A leucine on a strand of methionine–tRNA ligase, the target, stood out in this site: the starting design, a 72-residue helical minibinder, gathered nonpolar side chains from its first two helices around it. None of these binders was made or assayed, and all structures and binding outcomes were computed.

Target sequence: MSQENSNPPANSGVPSQDVEGSRITIEDFSRIQMRVGQIVEAEKVAGSRKLMKLRVDIGDEVRQVVAGIAEAYDSATLLNRKVVVVVNLKPARLMGVESNGMIVAASVDGRPVLATFTEEVPNGSLLK

Starting binder sequence: GKSEYEKIEEIVKELVELSDSPEIIYLLMSIFAEPTEEDAIKEFEKVAEIIKKLSPKDYERLLKLKEKYLNQ

Co-folded model of the target and the binder:
């Protein structure tokens, strides 16, 4: 039933060298909710070289988010920075620390580079 | 000594320190949000297959860590 109704060009006739099933529909993309978050607290996770524990204001709440950015960013430089947060992931946990979102970053030669905004944007603004 | 769950925990902690991928790190962390150790063990196998597709580099690291810890 659903396969026939979703027979769009995605997943077939792709012109790139993508692996089969690598393309998604716009409906698939729309299930991801991303918001502007402002980092209001940051500290390294004890026992980890990479994990930073963040408190992130996403407009209607402040959330704890854990991100693998500690080798690239000092805690003090993160404060008040606005970042892209995926807000509708299931929770994650490691080393006694819970994460309720994912910070979006580019990977440049193995280093995370945080995505941000070129203009002032309110906390909690929806990314599309 | 170590249980399968504890071995998986060590594997995951090391792989998190090696990966440069936010989504791989989040996937690895999601294993330990499962309600039971048995569910976490099942989730680890599922996550391993996802990593294989997303990052051949992190998958090779995972295989080496599995050999290191699960052959004890």
């Amino acid at each position: 039933m659903s396969q026939e109704n979703s027979n769009p060009p995605a997943n077939s006739g792709v012109p790139s060298q993508d692996v089969e099933g690598s393309r998604i529909t716009i409906e698939d993309f729309s299930r991801i909710q991303m918001r502007v978050g402002q980092i209001v607290e940051a500290e390294k996770v004890a026992g980890s070289r990479k994990l930073m524990k963040l408190r992130v204001d996403i407009g209607d709440e402040v959330r704890q988010v854990v991100a693998g950015i500690a080798e690239a960013y000092d805690s003090a430089t993160l404060l008040n920075r606005k970042v892209v947060v995926v807000v509708n992931l299931k929770p994650a946990r490691l080393m006694g620390v819970e994460s309720n979102g994912m910070i979006v970053a580019a990977s440049v030669d193995g280093r995370p580079v945080l995505a941000t905004f070129t203009e002032e944007v309110p906390n909690g603004s929806l990314l599309k | 000594g170590k249980s399968e769950y504890e071995k998986i925990e060590e594997i995951v902690k090391e792989l998190v320190e090696l990966s440069d991928s936010p989504e791989i790190i989040y996937l690895l962390m999601s294993i330990f949000a499962e309600p039971t150790e048995e569910d976490a063990i099942k989730e680890f196998e599922k996550v391993a297959e996802i990593i294989k597709k997303l990052s051949p580099k992190d998958y090779e690291r995972l295989l080496k860590l599995k050999e290191k810890y699960l052959n004890q």

That leucine, Leu94, lay against the binder's Val12, Val16, Met29 and Phe32. The binder's first helix also met the target loop from Ser48 to Leu51, while its second reached Ala92 and Met102 of the target. Each candidate introduced one change into the best design so far.

## Candidate 1: Met29→Phe

With Met29→Phe, in the second helix, the modelled interaction got weaker. Methionine had rested against the target's Val66, Ala92, Arg93 and Leu94, sharing a backbone hydrogen bond with Arg93. Phenylalanine kept those neighbours and added target Leu51, but the hydrogen bond disappeared, as did the contact between binder Ala33 and target Ala92. The rigid ring probably nudged the helix away from the strand.

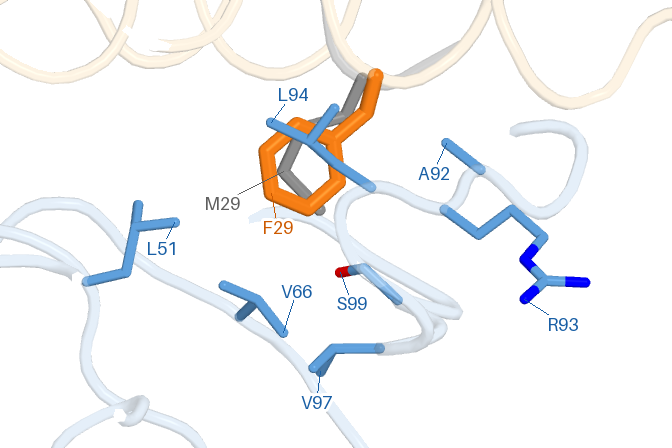
Met29→Phe, with the old side chain gray, the new one orange, and target residues including Leu51, Val66, Arg93 and Leu94 blue. Here and below, any dashes link polar atoms that lie close in one sampled model; the text counts only contacts that most of the models share.

## Candidate 2: Ser30→Trp

Ser30→Trp, one position along, was expected to give a weaker binder. Serine had only grazed the target's Pro91 and Ala92, whereas tryptophan leaned on its Leu89 and Lys90. Meanwhile, binder Tyr26 lost its hydrogen bond to the backbone of target Ser99, suggesting that the added bulk disturbed a well-seated neighbour.

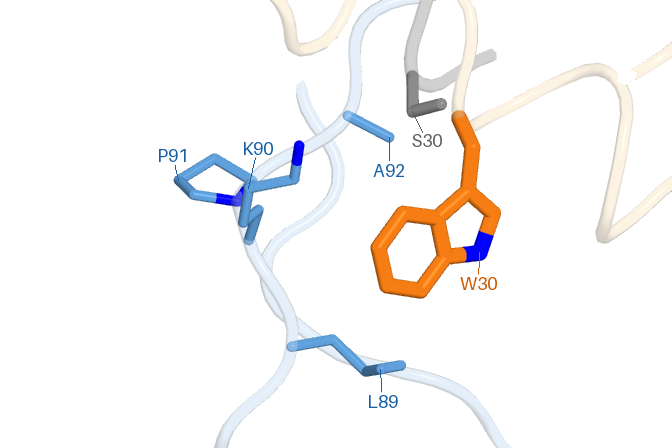
Ser30→Trp beside target Leu89, Lys90, Pro91 and Ala92.

## Candidate 3: Val16→Glu

Val16→Glu, in the first helix, made the modelled interaction far weaker. Valine had nestled against the target's Leu51 and Leu94. With glutamate the binder could not be placed reliably, so no new contacts could be read. A likely cause was the cost of stripping water from a carboxylate to set it between nonpolar side chains.

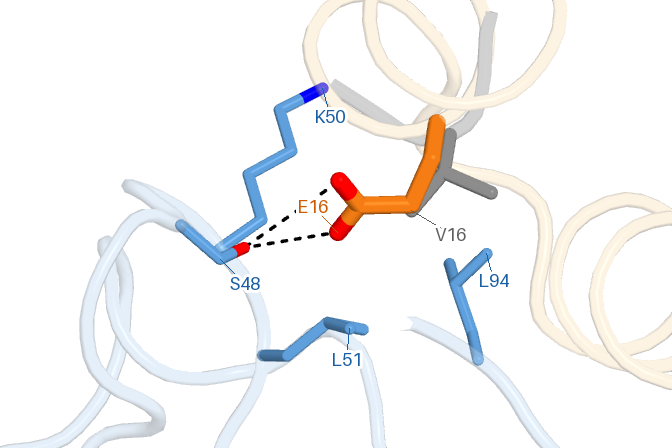
Val16→Glu with target Ser48, Lys50, Leu51 and Leu94.

## Candidate 4: Lys57→Glu

The charge reversal Lys57→Glu left the modelled interaction about the same. Neither residue made lasting contact with the target from this position in the fourth helix, and the change was not kept.

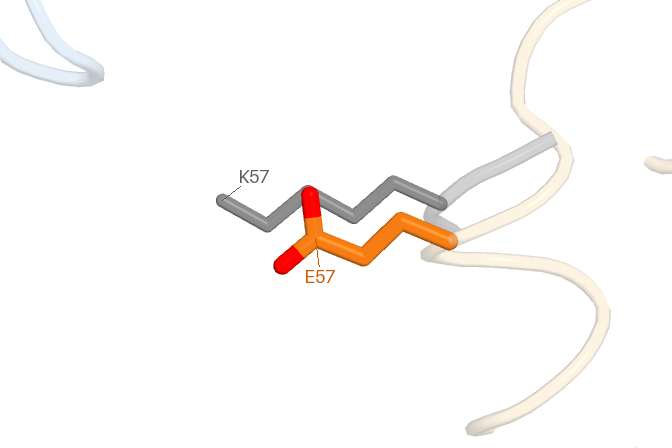
Lys57→Glu, with no target residue near enough to show.

## Candidate 5: Glu17→Arg

The candidate carrying Glu17→Arg was expected to be a weaker binder. From the first helix, glutamate had formed hydrogen bonds to target Ser48 and the backbone of Arg49 and Lys50, plus a salt bridge with Arg49. Arginine made only a hydrogen bond from its own backbone to Lys50, and brought a positive charge close to Arg49. Lost bonds and repulsion probably both contributed.

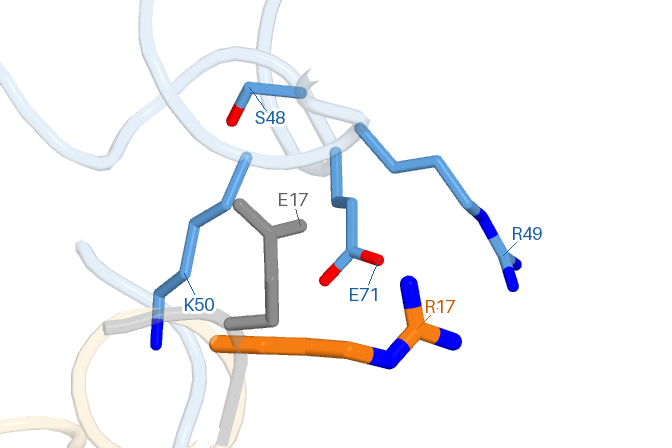
Glu17→Arg near target Ser48, Arg49, Lys50 and Glu71.

## Candidate 6: Glu10→Ile

After Glu10→Ile, the modelled interaction was essentially unchanged. Although the first helix formed part of the interface, this position had no steady hold on the target with either side chain. The starting design remained the best design so far.

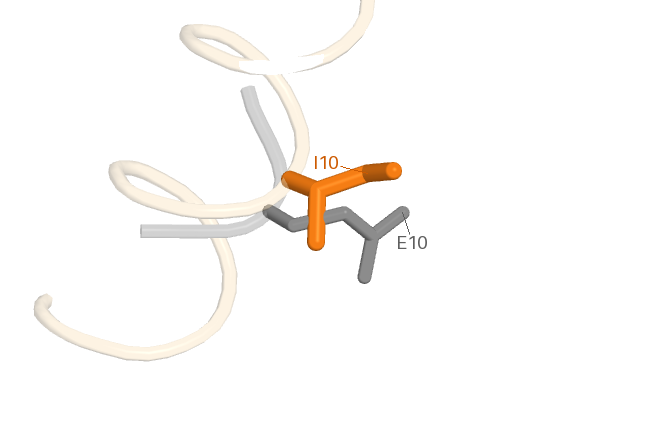
Glu10→Ile, with no target residue within drawing range.

## Candidate 7: Tyr26→Ile

Tyr26→Ile, in the second helix, weakened the modelled interaction. Tyrosine had fitted among the target's Leu89, Ala92, Gly101 and Met102 and hydrogen-bonded to the backbone of Lys90 and Ser99. Isoleucine retained only the Met102 contact, and the salt bridge from binder Glu17 to target Arg49 also vanished. The short, branched side chain apparently could neither fill the space nor supply the polar bonds.

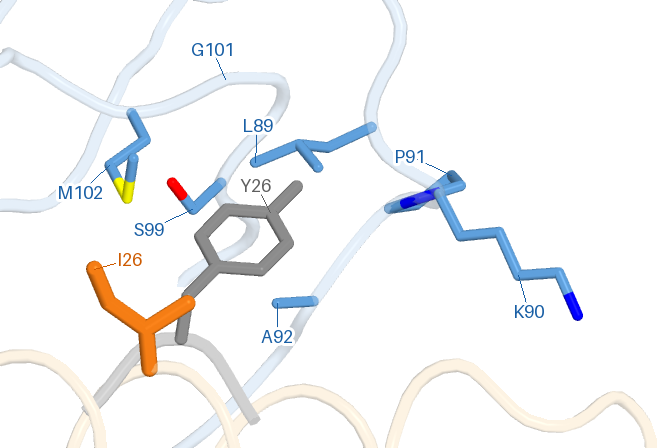
Tyr26→Ile among target residues including Leu89, Lys90, Ser99 and Met102.

## Candidate 8: Glu23→Ile

With Glu23→Ile, the design was expected to be a stronger binder. Glutamate, early in the second helix, had scarcely reached target Met102, while isoleucine settled against it. A hydrocarbon side chain plausibly suited the nonpolar methionine better than a carboxylate did. This candidate became the best design so far.

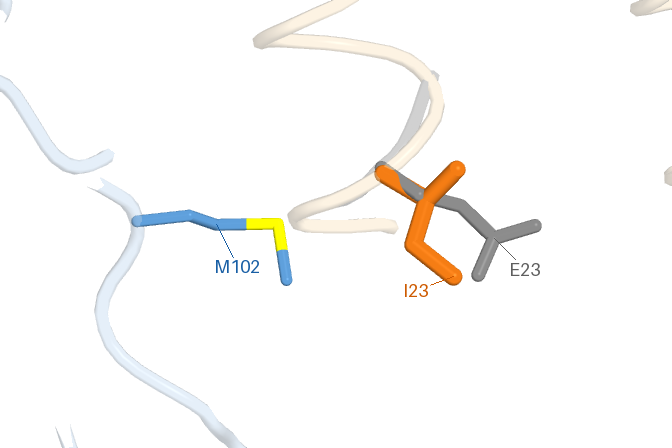
Glu23→Ile next to target Met102.

## Candidate 9: Lys53→Glu

Lys53→Glu, added to the Ile23 design, made no appreciable difference to the modelled interaction. This third-helix position lacked a steady partner on the target with either charge, and lysine stayed.

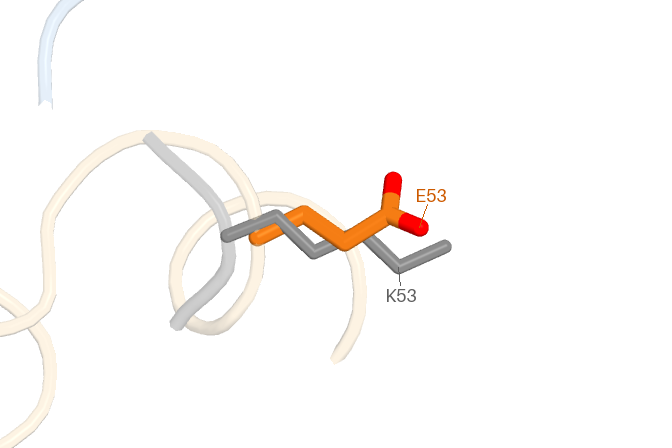
Lys53→Glu, with no target residue close enough to appear.

## Candidate 10: Tyr26→Phe

When Tyr26→Phe was introduced, the modelled interaction got weaker. Phenylalanine preserved the ring's contacts with target Leu89, Ala92, Gly101 and Met102, but made no hydrogen bonds to the backbone of Lys90 and Ser99. Because the two side chains differ only by a hydroxyl, this comparison pointed to those bonds as a contribution beyond the packing of the ring.

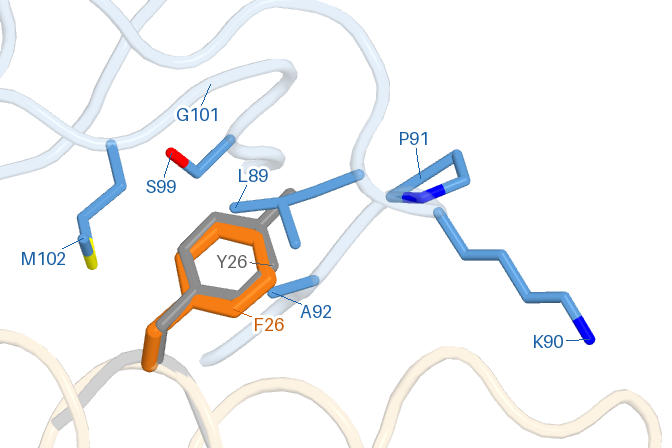
Tyr26→Phe with target residues including Lys90, Ala92, Ser99 and Gly101.

## Candidate 11: Asp39→Glu

Asp39→Glu was expected to give neither a stronger nor a weaker binder. It lengthened an acidic side chain in the third helix, which had no persistent target contact before or after. The change was set aside.

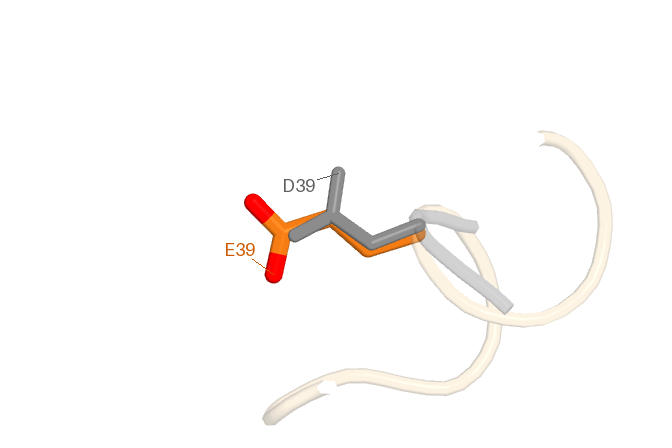
Asp39→Glu, with no target residue close by to draw.

## Candidate 12: Tyr26→Gln

The Tyr26→Gln candidate was expected to be a weaker binder. Glutamine still touched target Leu89 and Met102, but gave up Ala92, Gly101 and the hydrogen bonds to the target backbone. Binder Met29 also lost its packing against target Ala92 and Arg93. Taken with isoleucine and phenylalanine, this suggested that the site favored a polar group held at the far end of a ring, with neither polarity nor bulk sufficient alone.

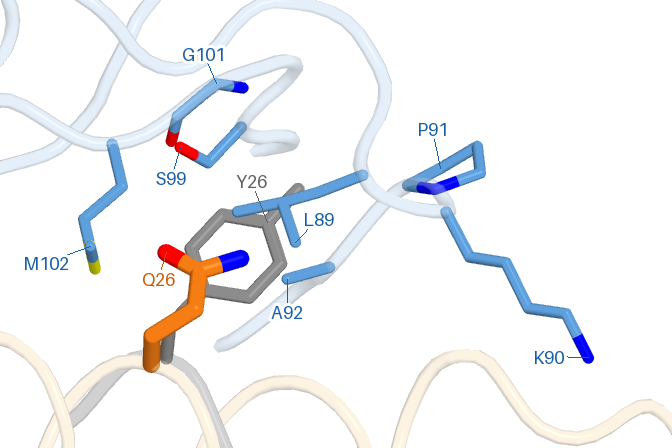
Tyr26→Gln amid target residues including Leu89, Ala92, Gly101 and Met102.

## Candidate 13: Glu43→Lys

With Glu43→Lys, in the third helix, the modelled interaction got stronger. Neither residue steadily touched the target, although elsewhere binder Pro22 gained a contact with target Ala105. The contacts at position 43 did not explain the result; a small shift in pose or a longer-range charge effect was possible. Lys43 joined Ile23 in the best design so far.

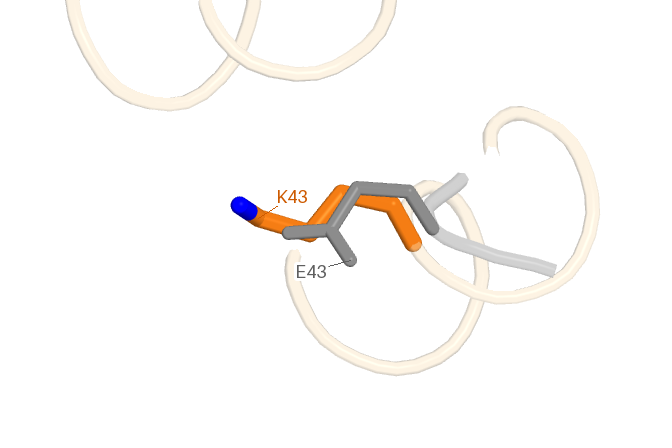
Glu43→Lys, with no target residue near enough to be included.

## Candidate 14: Glu17→Asp

Glu17→Asp left the modelled interaction much as it was. In the best design so far, glutamate lay against target Ser48 and Arg49, hydrogen-bonding to Ser48 and the backbone of Arg49 and Lys50, though without its earlier salt bridge. Aspartate reproduced these contacts and added a hydrogen bond from its own backbone to Arg49. The loop thus seemed to accept a carboxylate at either length. Glutamate was retained.

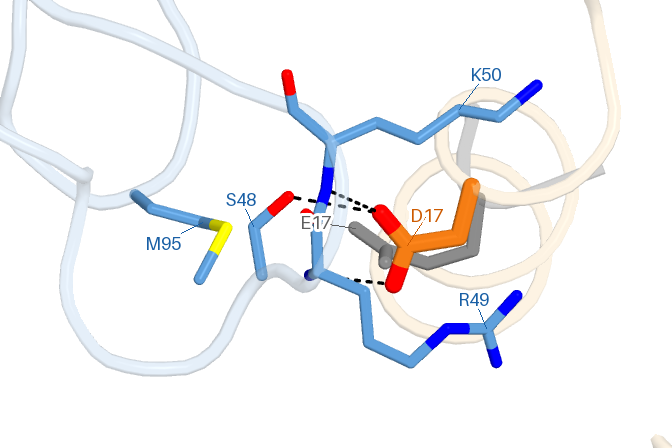
Glu17→Asp beside target Ser48, Arg49, Lys50 and Met95.

## Candidate 15: Pro22→Glu

Pro22→Glu, near the start of the second helix, was expected to yield a stronger binder. Proline had rested on target Met102 and Ala105. Glutamate kept Met102, exchanged Ala105 for Ala67, and formed a hydrogen bond to the backbone of target Gly68. Its methylene groups probably maintained the packing while its carboxylate reached a backbone amide, a bond unavailable to proline's side chain. The change was carried forward.

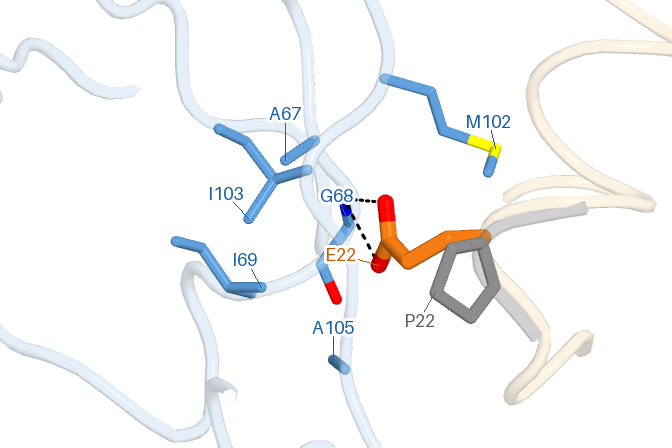
Pro22→Glu with target residues including Ala67, Gly68, Met102 and Ala105.

## Candidate 16: Ile23→Met

Following Ile23→Met, the modelled interaction stayed about level. Methionine merely brushed target Met102, where isoleucine had sat against it, while the backbone of binder Leu18 gained a hydrogen bond to target Lys50. The loss and gain may have offset each other, and isoleucine was kept.

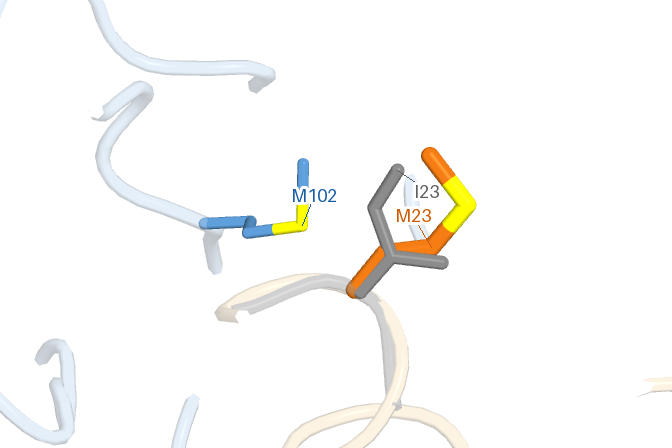
Ile23→Met alongside target Met102.

## The final design and what the site favored

The best design overall was candidate 15, which combined Pro22→Glu/Glu23→Ile/Glu43→Lys. It was expected to be a far stronger binder than the starting design, and its interface was predicted with confidence.

Final binder sequence: GKSEYEKIEEIVKELVELSDSEIIIYLLMSIFAEPTEEDAIKKFEKVAEIIKKLSPKDYERLLKLKEKYLNQ

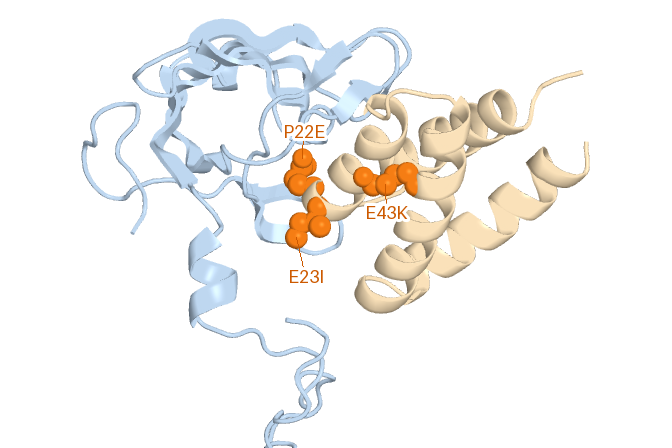
The final complex, with the target pale blue, the binder pale orange, and the side chains from Pro22→Glu/Glu23→Ile/Glu43→Lys as orange spheres.

The predictions favored a nonpolar cluster around target Leu94, with valine at binder position 16 and flexible methionine at 29. Binder Val12 and Phe32 completed that cluster, and Asp20 hydrogen-bonded to target Ser107 in the final model, but these positions were never varied. Beside target Met102, the preferred binder residues were tyrosine at 26, with both its ring and its hydroxyl, and a nonpolar side chain at 23, either isoleucine or methionine.

Acidic side chains were favored where they could reach the target's backbone: glutamate or aspartate at binder position 17 for the loop from Ser48 to Lys50, and glutamate at 22 for Gly68. Lysine at 43 was also favored, for unclear reasons, while the other changes away from the interface made little difference.

The predictions argued against a carboxylate at binder position 16, a positive charge at 17, and any of the replacements tried for Tyr26. They also disfavored the large rings tried at 29 and 30, where new packing came with the loss of an existing hydrogen bond to the target's backbone.